The starting design was a 63-residue minibinder with two helices and a short C-terminal tail, set against a chalcone isomerase domain-containing protein from Pseudomonadota.

Target: MITSTSVRKAALIAALLAVPGLHAAEVAGVKVADTVRVGSSDLVLNGAGLRSKFFIKVYVGALYVGQKATTPAAIYDSPQPRRMVMRMMRDLDSDALNSALDDGLKNNNTPTEMAGLKTQADQLRAIMKGIGKAREGDTIGIDFSADGVAVSQNGEARGKVAGAGFAKALLKVWLGDEPVDASLKKALLGS

Starting binder: SEEEELKEKLKEFSKKSLIIQYKLIIKALENSNGDEESLKKIKDMMEQFKSDAKDFLKGKYAQ

Predicted structure:
Amino acid sequence: MITSTSVRKAALIAALLAVPGLHAAEVAGVKVADTVRVGSSDLVLNGAGLRSKFFIKVYVGALYVGQKATTPAAIYDSPQPRRMVMRMMRDLDSDALNSALDDGLKNNNTPTEMAGLKTQADQLRAIMKGIGKAREGDTIGIDFSADGVAVSQNGEARGKVAGAGFAKALLKVWLGDEPVDASLKKALLGS
Amino acid sequence: SEEEELKEKLKEFSKKSLIIQYKLIIKALENSNGDEESLKKIKDMMEQFKSDAKDFLKGKYAQ
């Protein structure tokens, strides 16, 4: 006897598979959405991973792009909107955040490039200082576009830095030749 | 001061972390048969150690 219960199970499975936006990856106990909407653009998850320091989990990072890519240049040279999400796994004060960003920028951009981006780097430092402390459970977002970068905390806008050149330079913090975290870079690229 | 005491505690923790990371790398090398999977794991451990060690030498401790 093939009962109405068996038909309901099949329909529920089909309905669950047909619902967009309910698919999520999980990294270190954090659910990571497969898609996000940034302005009028629908972005897909390129990859997600854990950043650790001294055996301490710092954040789960997730990179969203218009079209999946496995090479860094395909992402940081893209004209499309991109989003880097950092779901904090511990408290991190603004000095620690800015120190990591400053090092990442210096390590992945030439001295000439950094000299040309000093104003923008100072602006980003001020935005992060205004956030104060990123607390465990916070979601810090950085949106990259042809206009530059926009920073958010838990969905609230915290500031913007103009300049497509700065957007590329900042993405290299995660995707450059000397990334902030080599394991995270591999994960953000789909490995 | 409380700030100085916290920084010293973070320094001590960071140093202990580096020592453990180094010991784990040694153990992974001892257990490896030279296969690609184990060497990739060891490479990843060494990259993490190098990154943490650079921070430690700059006075950037676990927080």
């Amino acid at each position: 006897m093939i009962t109405s219960t068996s038909v309901r199970k099949a329909a529920l499975i089909a309905a669950l598979l047909a619902v967009p936006g309910l698919h999520a990856a999980e990294v270190a106990g954090v659910k990571v959405a497969d898609t996000v909407r940034v302005g009028s653009s629908d972005l897909v998850l390129n990859g997600a991973g854990l950043r650790s320091k001294f055996f301490i989990k710092v954040y789960v990072g997730a990179l969203y792009v218009g079209q999946k890519a496995t090479t860094p240049a395909a992402i940081y040279d893209s004209p499309q909107p991109r989003r880097m999400v950092m779901r904090m796994m511990r408290d991190l004060d603004s000095d620690a955040l800015n120190s990591a960003l400053d090092d990442g920028l210096k390590n992945n951009n030439t001295p000439t490039e950094m000299a040309g981006l000093k104003t923008q780097a100072d602006q980003l430092r001020a935005i992060m200082k205004g956030i104060g402390k990123a607390r465990e459970g916070d979601t810090i977002g950085i949106d990259f576009s042809a206009d530059g970068v926009a920073v958010s905390q838990n969905g609230e806008a915290r500031g913007k830095v103009a300049g497509a050149g700065f957007a590329k330079a900042l993405l290299k913090v995660w995707l450059g030749d000397e990334p902030v975290d080599a394991s995270l870079k591999k994960a953000l690229l789909g490995s | 001061s409380e700030e100085e005491e916290l920084k010293e505690k973070l320094k001590e923790f960071s140093k202990k972390s580096l020592i453990i990371q180094y010991k784990l790398i040694i153990k992974a090398l001892e257990n490896s048969n030279g296969d690609e999977e184990s060497l990739k794991k060891i490479k990843d451990m060494m990259e993490q150690f190098k990154s943490d060690a650079k921070d430690f030498l700059k006075g950037k401790y676990a927080q």

Both helices gathered around the target's exposed F54 and F55. Helix 2 also made polar contacts with target S52, K53, D103 and K186, while the tail reached target R90 and S99. All structures and outcomes here were computed, with each verdict coming from a prediction of the interface and none from an experiment. Mutations are always in the binder, and the parent sequence is the best design at that point.

The F13V D55K mutant was far less likely to bind, by the model, and had no reliable placement. Binder F13 had rested against target I56, and D55 had formed a salt bridge with target K53. A shorter hydrophobic side chain and a positive charge beside that lysine could each have hurt.

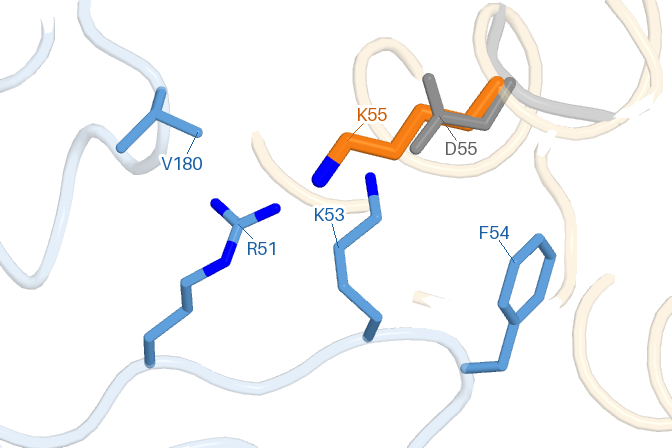
D55K laid onto the parent's pose near target K53 and F54, with the old side chain gray, the new one orange and target residues blue, as in all close-ups. Throughout, dashed lines are the polar contacts of just the one model drawn; the description keeps to bonds found in a majority of the models.

Predicted affinity was lower for K41R with A62I. Position 41 in helix 2 made no lasting target contact with either side chain. In the tail, isoleucine kept alanine's contact with target F54 and added I56, but binder K58 lost its salt bridge to target D103. These contacts do not clearly explain the decline.

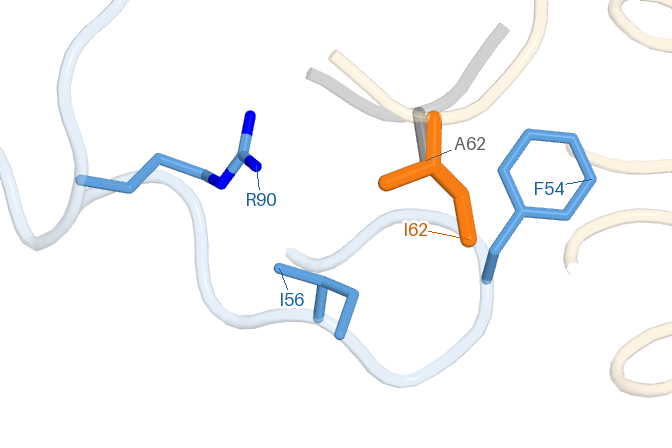
A62I beside target F54, I56 and R90.

S14A with Q63N left predicted affinity about the same. Alanine lay against target F54 as serine had, and binder S17 gained contact with target F55. The terminal asparagine only grazed the target, losing the hydrogen bond from its backbone to target R90. The parent sequence was kept.

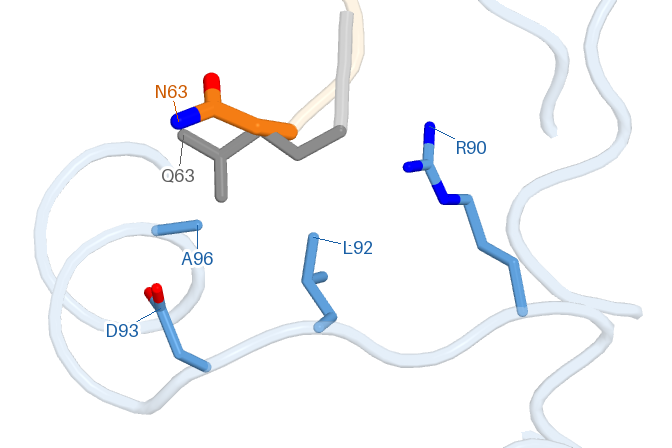
Q63N near target R90, L92 and A96.

The calculation strongly disfavored D52R with K58H and could not place the mutant with confidence. Binder D52 had paired with target K53 and hydrogen-bonded to the backbone of target F54, and arginine probably suited neither role. Histidine, usually neutral, would also be a poor substitute for binder K58 opposite target D103.

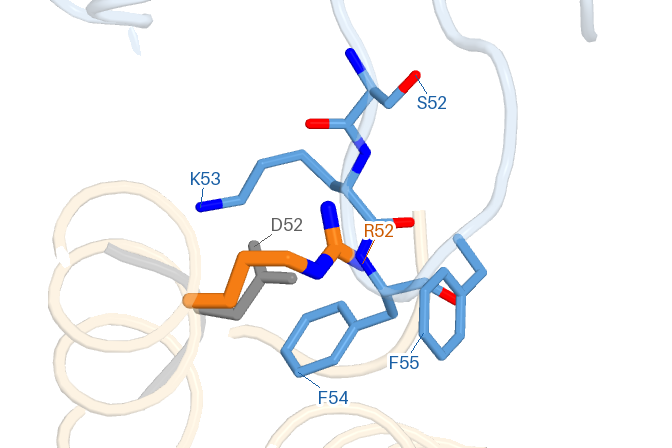
D52R laid onto the parent's pose near target K53, F54 and F55.

S14T with S17F was much less likely to bind, by the model, and its position was uncertain. Both helix 1 serines had touched target F54, with S17 hydrogen-bonding to its backbone. Phenylalanine cannot make that side-chain bond and may have crowded the site, while threonine is less suited to helices.

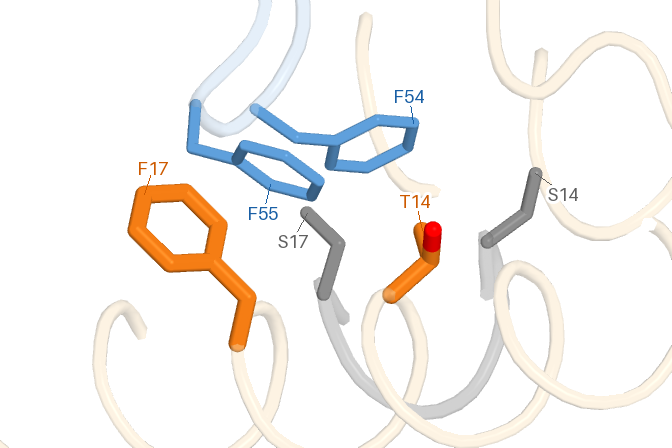
S17F and S14T beside target F54 and F55.

Predicted affinity fell sharply for I20F with Q21R, which gave no dependable complex. Both original side chains in helix 1 had lain against target F55. A larger ring or a new charge may have disturbed the fit around it.

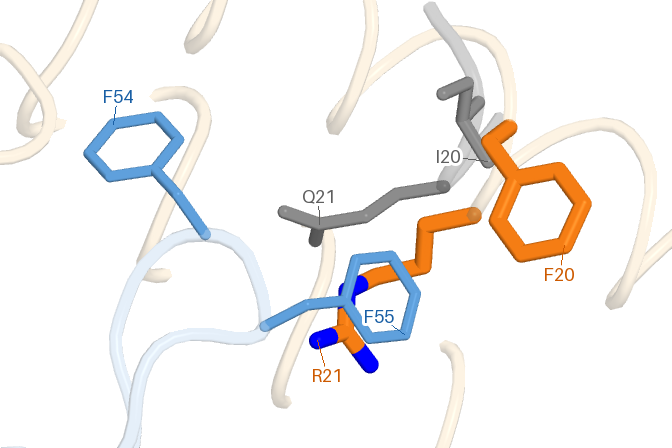
Q21R and I20F beside target F54 and F55.

S14A with K40E was favored by the calculation and became the parent sequence. Binder K40 had made no consistent contact, whereas glutamate formed a salt bridge with target K186, already a partner of binder D44. Alanine stayed against target F54, binder S17 gained target F55, and binder A62 left target F54. Since S14A had appeared earlier without benefit, the new charge pair is the likelier cause, though K40E was never tested alone.

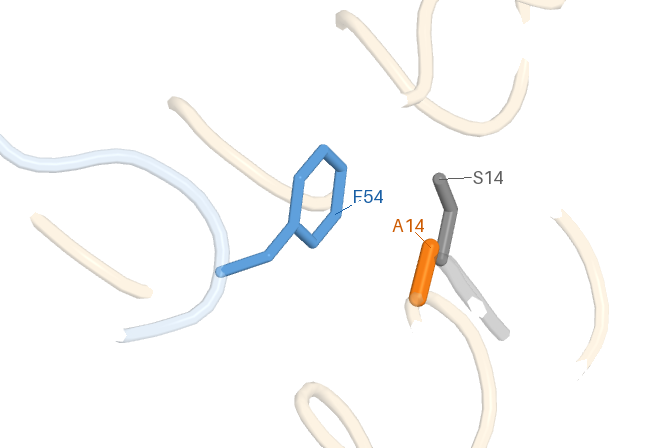
S14A beside target F54.

By the model, S17G with Y61R was less likely to bind than this parent. Glycine lost serine's hydrogen bond to the target F54 backbone and only brushed the two phenylalanines. In the tail, where tyrosine had hardly engaged, arginine formed a salt bridge with target D93. That and other gains apparently did not offset the losses, which included binder F13 against target I56 and E47 against target A182.

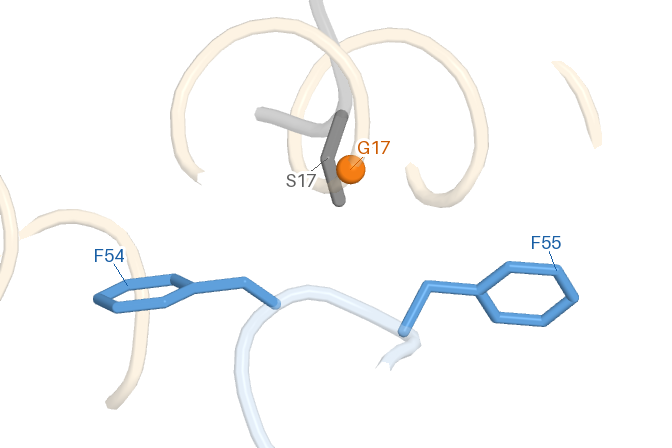
S17G beside target F54 and F55.

E40D with D52V had far lower predicted affinity and no trustworthy binding arrangement. Aspartate kept the charge at position 40 but had less reach toward target K186. Valine could reproduce neither of binder D52's polar bonds, to target K53 and the F54 backbone. Together with the D52R mutant, this suggests the aspartate mattered, although both carried a second mutation.

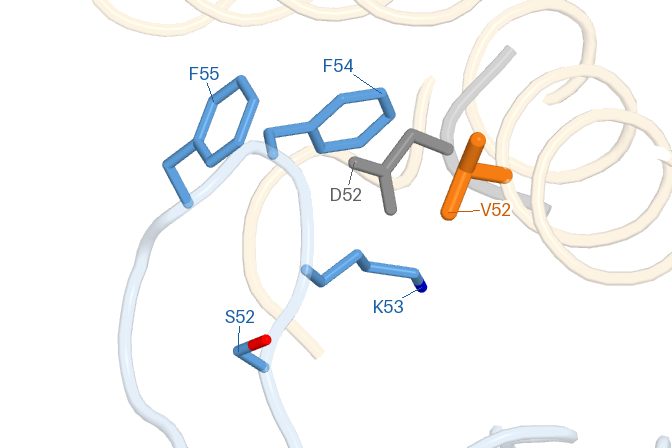
D52V near target K53, F54 and F55.

The calculation rated A62E with Q63F about level with the parent sequence, which stayed. Binder position 62 went from skimming target R90 and L92 to a hydrogen bond between its backbone and target K53. The new phenylalanine left glutamine's place at target A96 for K53, F54, I56 and R90. Meanwhile binder S51 and D52 lost their polar bonds to target K53, so gains and losses may have cancelled.

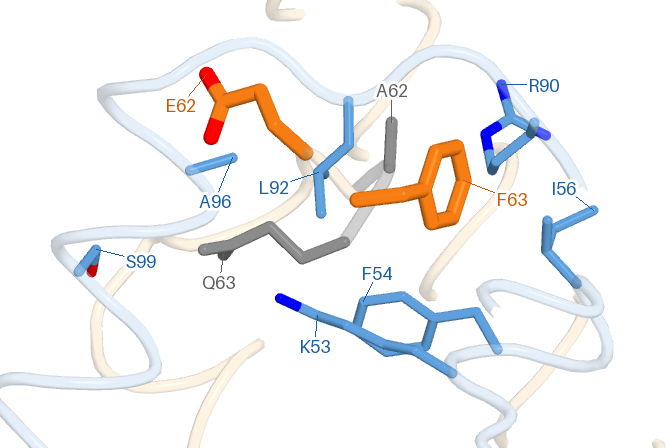
Q63F and A62E among target K53, F54, I56 and R90.

S51Y with K60V was heavily disfavored by the calculation. Binder S51 in helix 2 had hydrogen-bonded to target K53, but the bulky tyrosine lay against target P179 and A182 instead. In the tail, valine gave up lysine's hydrogen bond to target S99 and salt bridge to D103 for a glancing contact with F54. Nonpolar contact seems to have been a poor exchange for those bonds.

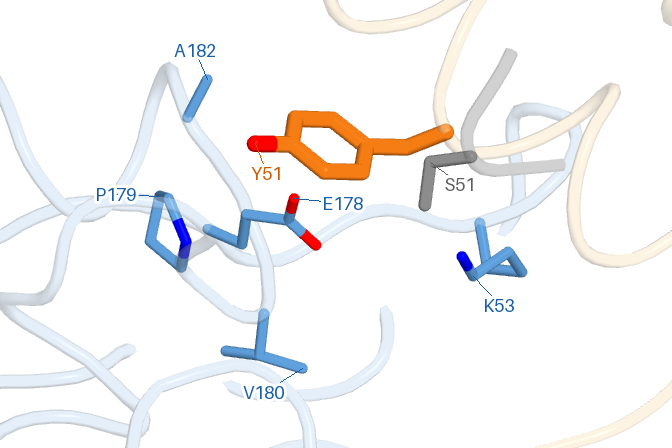
S51Y near target K53, P179 and A182.

Predicted affinity was much higher for A14Q with A62I, and this mutant became the parent sequence. Glutamine kept the contact with target F54. Where alanine had scarcely reached the target, isoleucine nestled against target I56 and R90 and hydrogen-bonded to R90 through its backbone. Binder Q63 gained hydrogen bonds to target R51 and S99 and a contact with A100, although the bridge from binder K58 to target D103 was lost. A better-seated tail may explain the gain. However, A62I had been disfavored alongside K41R on the earlier parent, so it cannot take the credit alone.

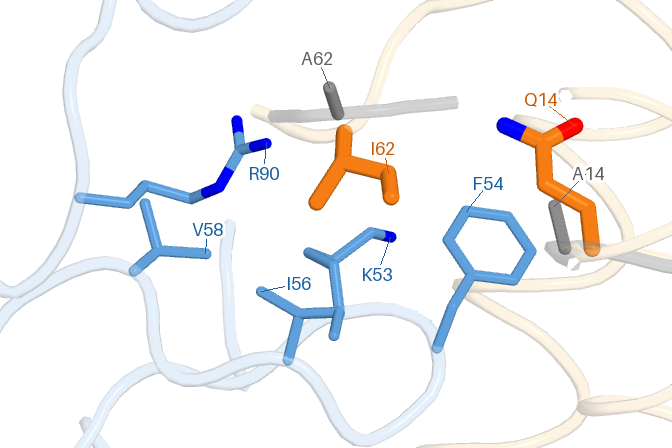
A62I and A14Q with target F54, I56 and R90.

D55N with Q63H was far less likely to bind, by the model, which found no convincing placement. Asparagine removed the charge that paired binder D55 with target K53, while also easing a possible repulsion from target D103. Histidine may have fitted poorly where glutamine had met target A96, S99 and A100. As with D55K, losing the salt bridge is a plausible cause.

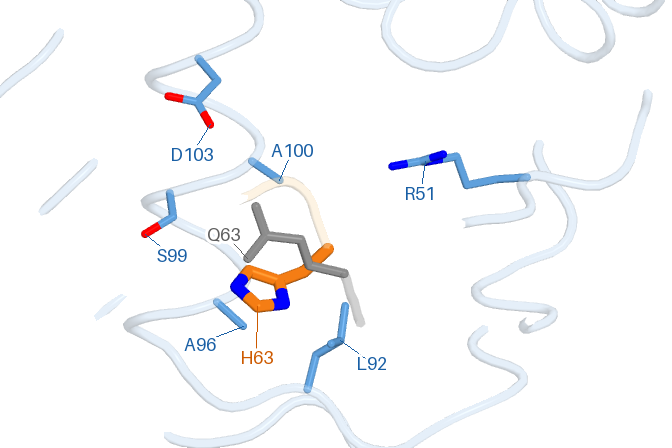
Q63H near target R51, A96, S99 and A100.

For L24S with E47K, predicted affinity dropped steeply and the complex was poorly defined. Binder L24 in helix 1 had covered part of target F55, which a small polar serine would do less well. Binder E47 had touched target A182, and lysine there put positive charge on a helix face whose acids paired with target lysines.

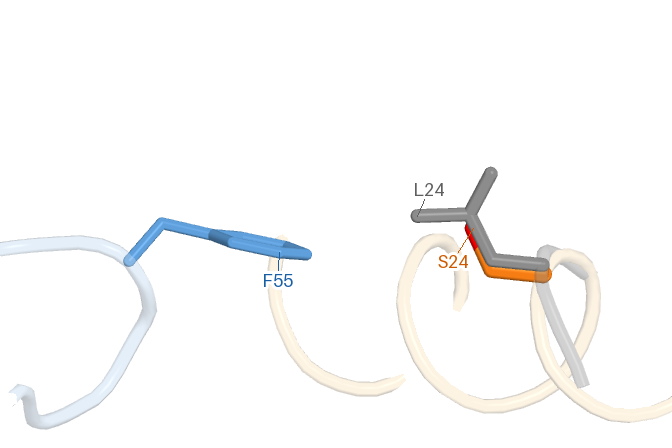
L24S laid onto the parent's pose beside target F55.

The calculation strongly disfavored Q21R with I62P. Arginine still touched target F55, as glutamine had, but proline lost isoleucine's contacts with target I56 and R90, including the hydrogen bond. Proline restricts the backbone and lacks an amide hydrogen, which may have unseated the tail. Q21R could also have contributed, since both mutants carrying it fared poorly.

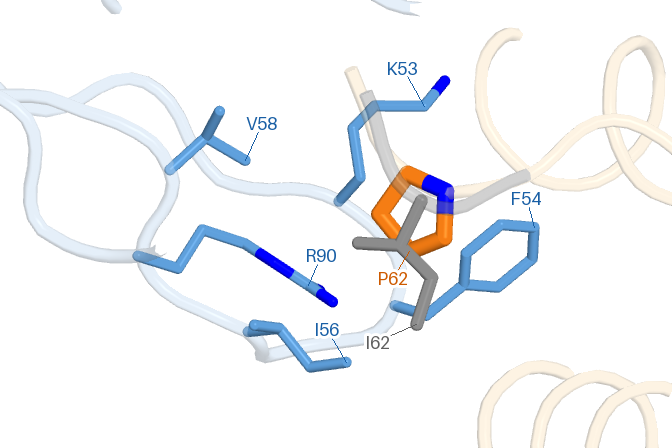
I62P near target I56 and R90.

The best design was therefore the A14Q A62I mutant, differing from the start by S14Q, K40E and A62I. Its modelled interface was confident and its predicted affinity far above the starting design's.

Final binder: SEEEELKEKLKEFQKKSLIIQYKLIIKALENSNGDEESLEKIKDMMEQFKSDAKDFLKGKYIQ

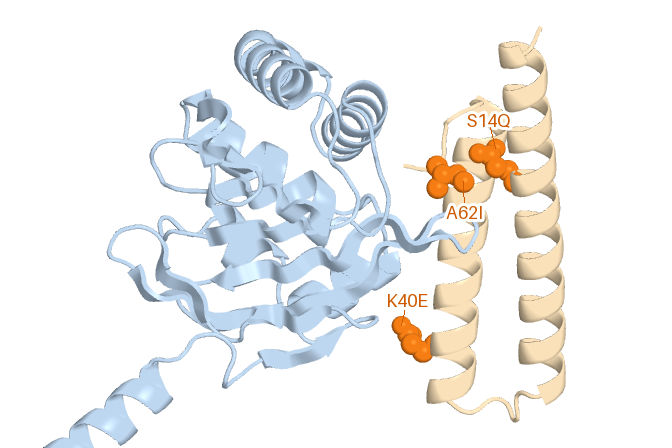
The whole final complex, with the target pale blue, the binder pale orange and side chains that differ from the start as orange spheres.

Because mutations came in pairs, preferences at single positions remain inferences. The predictions favored a close fit around the target's F54, F55 and I56, supplied by binder F13, L18, I20, Q21, L24 and F56, with alanine or glutamine accommodated at position 14. They favored small hydrogen-bonding side chains at binder 17 and 51, aspartates at 52 and 55 facing target K53, and acids at 40 and 44 facing target K186. The preferred tail had K60 toward target D103, I62 against target I56 and R90, and Q63 toward target S99, though the last two positions tolerated some variation. By these predictions, a binder should avoid losing or reversing the negative charges near target K53, replacing the serines at 17 and 51 with aromatics, thinning the hydrophobic cover on the target's loop, or placing proline at position 62.